Scientist: A phenylalanine sits on a helix of our target, beside a run of strands. The target is the ribonuclease P protein component from Hahellaceae, and the binder is a 92-residue minibinder.

The target sequence: MGMNESFPRVARLLAKRDFSTVFEDNHFKRNAPQVLMLCHRPADPDQASGSRLGVIVAKKQVKRAHERNRLKRLAREQFRVLRSELPTADIVMLFRHPAQFCSNAELSEILRKHLLGLQRKYQDVQASLESQ

The starting binder: EKMSLASLLRRLIRALENGDPEELVKIAEKERKNMSDAQRELVEIIIKMLENGFSIEFIIHFLKAAEKYIDDLTAEEMVAILEFAIEQNEEE

A model of the two together, with the target as the first chain:
């Protein structure tokens, strides 16, 4: 079965309809030298089809196509591995110039930390809502 | 770098809200020397998006979001985001 079909559709949907929503109304932001992550949680997460990911690599900051493809691949792999543990959210990752100098292992760990930060933030918000 | 990114964003938003996308072409021509390369690219990519059938509403929403997060995004990053949007739309 083709694993790529699941992720390309998620990326396309973010670009067409929900893309601007993540930038207009993000609920969690993690800004680091290597990558900016923005997250938007849908109003009814139980009715959403799960987490979605858009990956953006600035061509002027990462000039070689092989490096841009490497960054996109690493982001999609970390998202795929963690997707079942993530809260339902639309996620945009914007990679910056310093990301290309990270090894695969270093970058994968940075991405993992960003995604787990989202998980912890969602748990804190949910606990707060339940105590209200 | 003579025109601030915030000022450019406000002018672009105003032009689009007034239903005057040709004002974008005038900004690109008349303010060329007062814009950075990235700012010029931003105006040009918006013009390209209108030519490729993106709604004016989509572009306005993006620009307002970019203005809201101006401390988090550079003009080059705004261009990269819009290039991504174009690439997704061209996937036919």
């Amino acid at each position: 079965m083709g694993m790529n079909e699941s992720f390309p559709r998620v990326a396309r949907l973010l670009a067409k309809r929900d893309f601007s929503t993540v930038f207009e109304d993000n609920h969690f932001k993690r800004n680091a030298p290597q990558v900016l992550m923005l997250c938007h949680r849908p109003a009814d997460p139980d009715q959403a089809s799960g987490s979605r990911l858009g990956v953006i690599v600035a061509k002027k900051q990462v000039k070689r196509a092989h490096e841009r493809n490497r960054l996109k691949r690493l982001a999609r792999e970390q998202f795929r591995v963690l997707r079942s543990e993530l809260p339902t959210a639309d996620i945009v990752m914007l990679f910056r110039h310093p990301a290309q100098f990270c090894s695969n292992a270093e970058l994968s760990e940075i991405l993992r930390k960003h995604l787990l930060g989202l998980q912890r933030k969602y748990q804190d918000v949910q606990a707060s809502l339940e105590s209200q | 770098e003579k025109m601030s990114l915030a000022s450019l964003l406000r002018r672009l938003i105003r032009a689009l809200e007034n239903g005057d996308p040709e004002e974008l072409v005038k900004i690109a021509e008349k303010e060329r020397k007062n814009m950075s390369d990235a700012q010029r690219e931003l105006v040009e990519i918006i013009i390209k998006m209108l030519e490729n059938g993106f709604s004016i509403e989509f572009i306005i929403h993006f620009l307002k979001a970019a203005e809201k997060y101006i401390d988090d995004l550079t003009a080059e990053e705004m261009v990269a985001i819009l290039e991504f949007a174009i690439e997704q739309n061209e996937e036919e």

Colleague: That is target F23, contacted by the binder's fourth and fifth helices. Every structure and outcome here is computed, with nothing measured in a lab. Each step alters the incumbent, the best binder so far.

Scientist: Estimate whether Y69F, in helix 4, improves, impairs or maintains binding.

Colleague: Likely maintains. The hydrogen bond to target N26 goes with the hydroxyl, while the ring keeps touching N26 and adds target K29 and L38. Binder K68 also loses a hydrogen bond. Gains and losses may cancel, and Y69 stays.

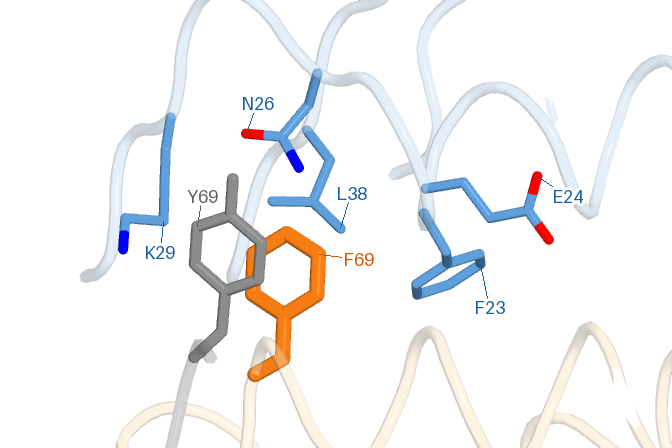
Y69F near target F23, N26, K29 and L38, with the old side chain gray, the new orange and target residues blue. Each close-up shows one of several predicted models, with close polar atoms joined by dashes; the text goes by what most predictions agree on, which may be fewer bonds.

Scientist: What's the likely effect of F62L, in the same helix?

Colleague: Likely no real change. F62 has no consistent contact. Leucine reaches target S20, but binder I81 slips off target I56. The incumbent stands.

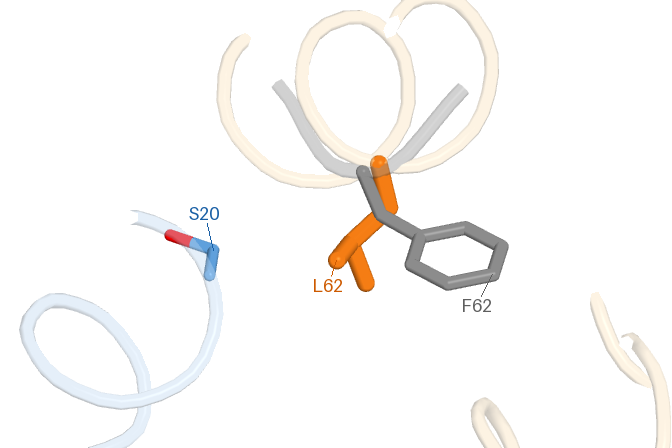
F62L beside target S20.

Scientist: Does A80K, in helix 5, leave binding unchanged?

Colleague: No, predicted binding drops sharply. Alanine rests against target A58, whereas the lysine variant cannot be placed reliably. A long, positive side chain may fit poorly on this lysine- and arginine-rich surface, but that is inference. A80 stays.

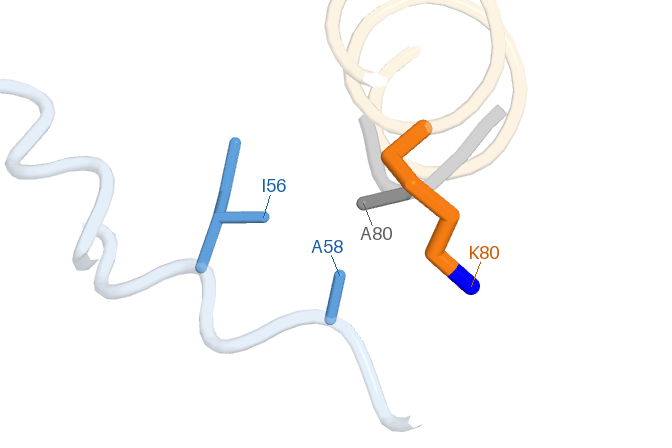
A80K with target I56 and A58.

Scientist: Does E77D, also in helix 5, make the association less stable?

Colleague: No, the modelled association becomes more stable. Both acids touch target L94 and form a salt bridge with R96. Binder I81 now reaches L94 and binder E83 pairs with target K60, though A80 loosens from target A58. The shorter acid may seat the helix better. This becomes the incumbent.

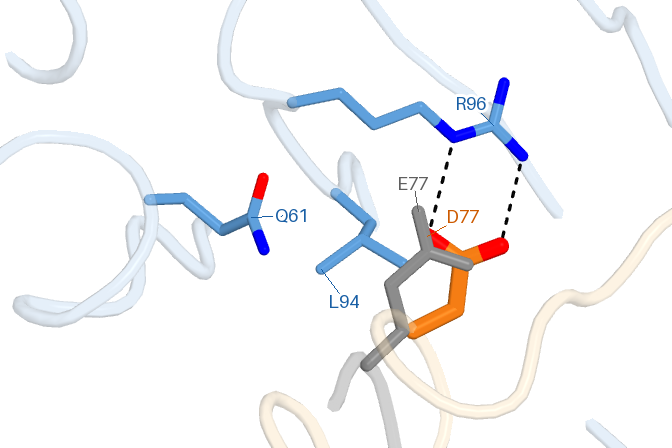
E77D near target L94 and R96.

Scientist: Does the F84V variant, further along that helix, bind more tightly than the incumbent?

Colleague: No, less tightly, by prediction. Phenylalanine spans target F19 and I56, while valine reaches only I56. Losing the contact between aromatic rings probably accounts for it, and F84 stays.

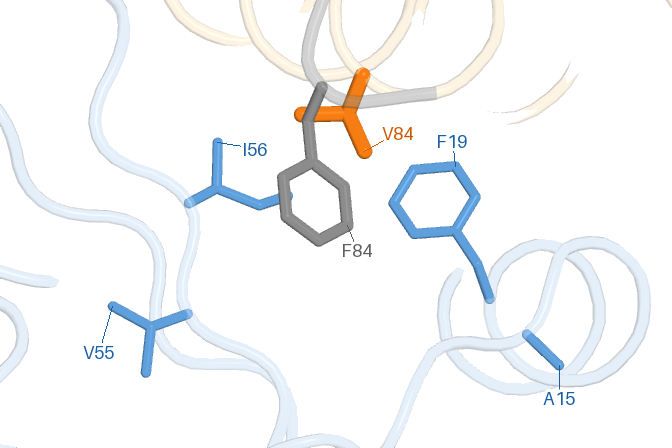
F84V with target F19 and I56.

Scientist: Back in helix 4, would you estimate that Y69M improves, impairs or maintains binding?

Colleague: Likely improves, and greatly. Tyrosine's hydrogen bond to target N26 gives way to methionine lying against target F23 and L38. Binder D72 adds a backbone hydrogen bond to target N31, though binder E41 loses some contact with target K60. Phenylalanine reached L38 without benefit, so a flexible chain that also reaches F23 may be what counts. M69 is carried forward.

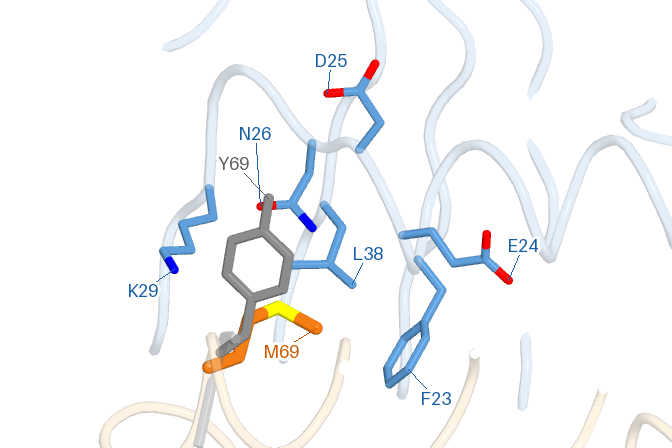
Y69M among target F23, N26 and L38.

Scientist: What's the likely effect of F84S, E87Y and N89S together, all in helix 5?

Colleague: Likely a loss in binding. Position 84 keeps target I56 but loses F19, and position 87 has no lasting contact either way. Target K16 loses its hydrogen bond from binder N89 and its salt bridge with binder E92. The lost ring echoes F84V, but the blame cannot be apportioned. None is kept.

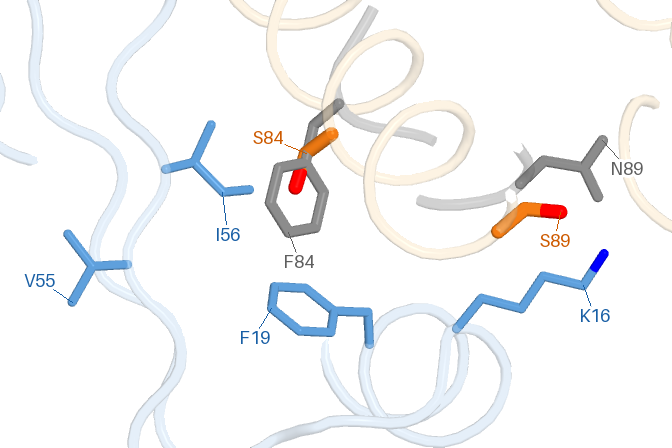
F84S and N89S with target K16, F19 and I56.

Scientist: Does combining E41K in helix 3 with D77N and N89R leave binding unchanged?

Colleague: No, computed binding falls steeply. The salt bridges to target K60 and R96 from positions 41 and 77 vanish, and arginine brings a like charge near target K16. The binder shifts, weakening the contacts of its M69 and D72. All three replacements make it more positive, which probably clashes with this basic site. The incumbent stands.

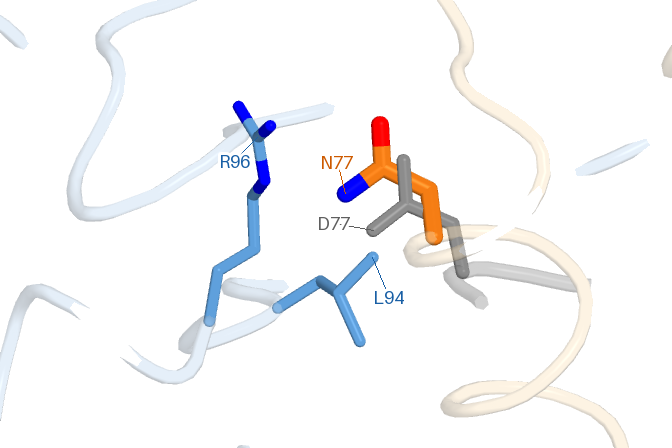
D77N beside target L94 and R96.

Scientist: Does E41D make the association less stable?

Colleague: No, predicted stability is about the same. Either acid pairs with target K60, suggesting that charge matters more than length here. Binder Q88 gains a hydrogen bond to the backbone of target L14, while binder E92 loses target K16. E41 stays.

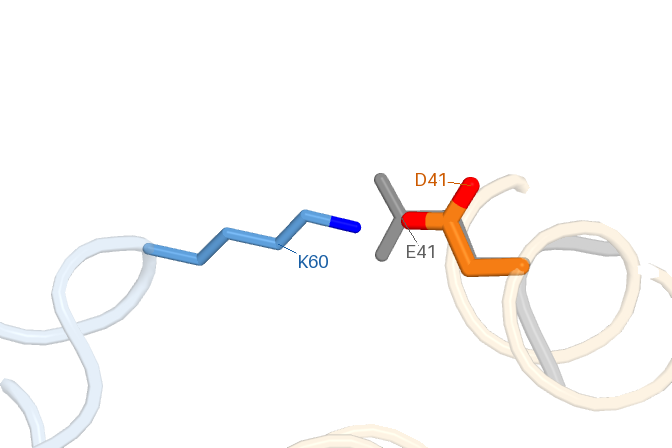
E41D beside target K60.

Scientist: With E41K, A80I and L73F, the last in the loop between helices 4 and 5, does the variant bind more tightly?

Colleague: No, far less tightly in the model. The salt bridge from position 41 to target K60 goes. Position 73 leaves target F23 for L36 and L38, and isoleucine at 80 presses on target Q61, L94 and R96, where alanine only grazed the surface. Binder E83 and E87 gain contacts, but F62 loses target F23 and D72 its hydrogen bonds to target N31. Charge reversal and added bulk are both suspects, and all three replacements are dropped.

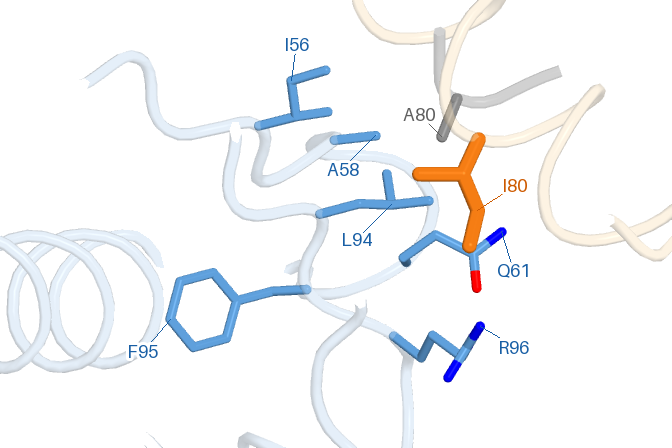
A80I with target A58, Q61, L94 and R96.

Scientist: Estimate whether L73I improves, impairs or maintains binding.

Colleague: Likely maintains. Isoleucine gives up leucine's contact with target F23, while binder D72 settles against target N31. That one contact with F23 seems dispensable, but L73 stays.

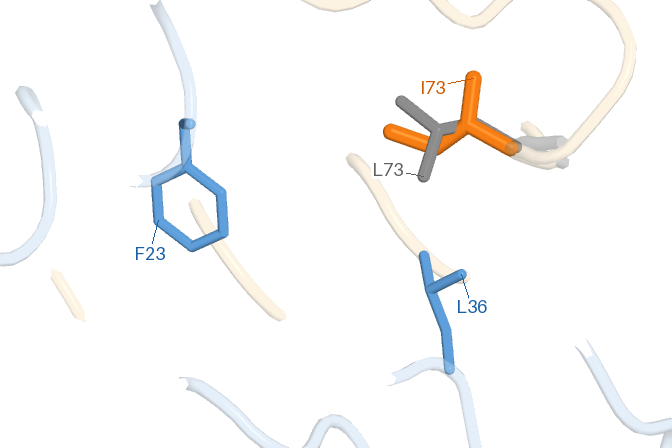
L73I near target F23 and L36.

Scientist: What's the likely effect of E41D with D71G, in that loop?

Colleague: Likely no real change. The salt bridge to target K60 persists, and position 71 only brushes target N31 with either residue. Binder E92 again loses target K16. Neither replacement is kept.

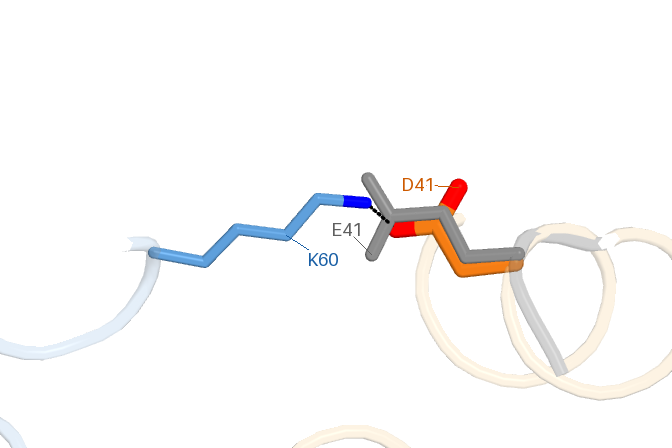
E41D with target K60.

Scientist: Do F62Q and A66G in helix 4, with A85L in helix 5, leave binding unchanged?

Colleague: No, predicted binding goes up. Glutamine keeps the contact F62 now makes with target F23 and adds a hydrogen bond to target E24. Glycine largely gives up alanine's contact with F23, while leucine reaches target S20 from a previously idle position. Binder E41, F58 and Q88 gain packing too. The broader interface may explain it, though no single replacement can take credit. All three enter the incumbent.

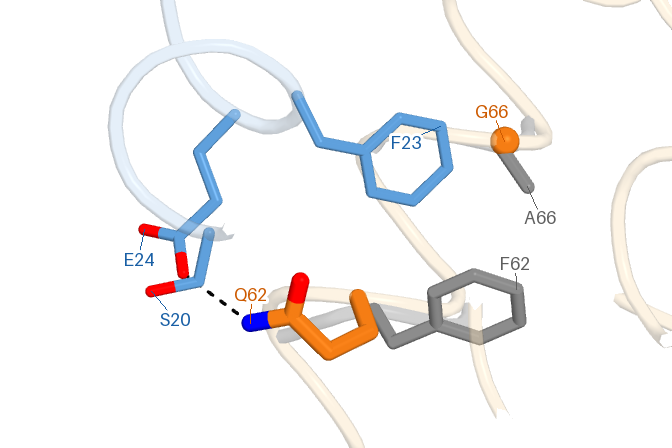
F62Q and A66G with target S20, F23 and E24.

Scientist: Do D72E in the loop, with I81L and Q88D in helix 5, make the association less stable?

Colleague: No, computed stability is about the same. Position 72 loses its salt bridge to target K29 and its hydrogen bonds to N31. Position 81 keeps target F23 but loses L94, and 88 leaves target K16, which binder F84 picks up. The contacts don't explain why so many losses cost so little. The incumbent stands.

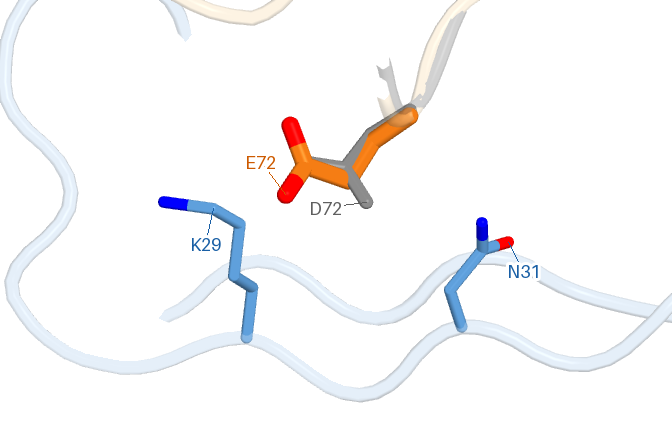
D72E beside target K29 and N31.

Scientist: Does the variant with I81Y and Q88L bind more tightly than the incumbent?

Colleague: Yes, it is predicted to bind more tightly. Tyrosine keeps target F23 but loses L94. Leucine trades glutamine's contact with target K16 for F19, and binder N89 stops pressing against K16. More nonpolar cover over the two target rings is a plausible reason, though the replacements are not separated. Both are carried forward.

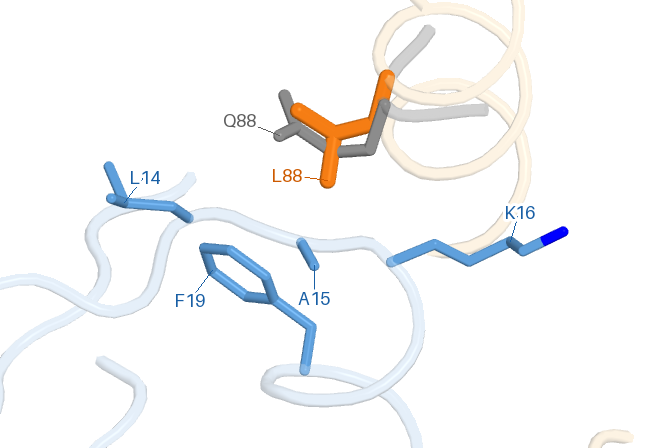
Q88L near target K16 and F19.

Scientist: Would you estimate that D72Q improves, impairs or maintains binding?

Colleague: Likely maintains. Glutamine loses the salt bridge to target K29 and the side-chain hydrogen bond to N31, but still touches K29, as binder M69 now does. The backbone hydrogen bonds to target N31 and R96 survive, so the charge here seems optional. D72 stays.

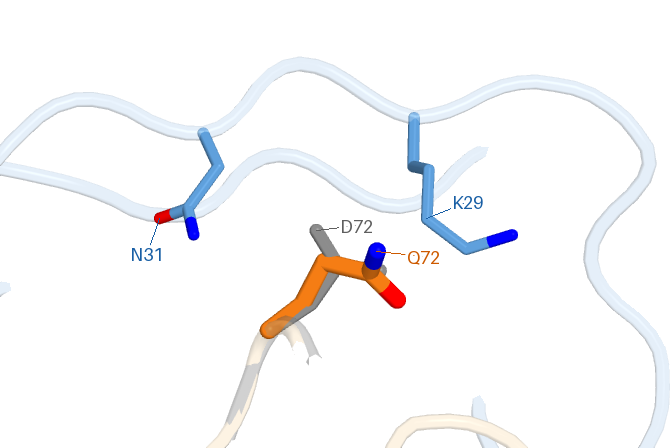
D72Q beside target K29 and N31.

Scientist: Which design comes out best overall?

Colleague: The one carrying F62Q, A66G, Y69M, E77D, I81Y, A85L and Q88L. Its modelled interface is confident, and its predicted binding is far better than the start's.

Its sequence: EKMSLASLLRRLIRALENGDPEELVKIAEKERKNMSDAQRELVEIIIKMLENGFSIEFIIHQLKAGEKMIDDLTAEDMVAYLEFLIELNEEE

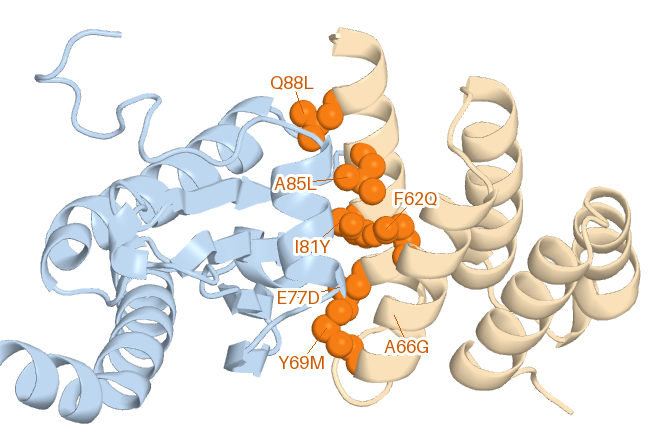
The final complex, with the target pale blue, the binder pale orange and side chains that differ from the start as orange spheres.

Scientist: So what does this target want from a binder?

Colleague: The predictions favor nonpolar cover for its two phenylalanines. Binder A65, M69, L73, M78 and Y81 surround target F23, with methionine at 69 the clearest single gain. At 84 they favor an aromatic ring spanning target F19 and I56, with L88 alongside.

Around that core they favor acids facing the target's basic residues: aspartate at 77 for R96, and either acid at 41 for K60, joined by E83. Binder Q62 and N89 supply hydrogen bonds to target E24 and K16, while position 72 tolerates several polar side chains. They argue against shrinking 84, putting lysine or perhaps any bulk at 80, and adding positive charge opposite target K16, K60 and R96, although that last warning rests on combined replacements.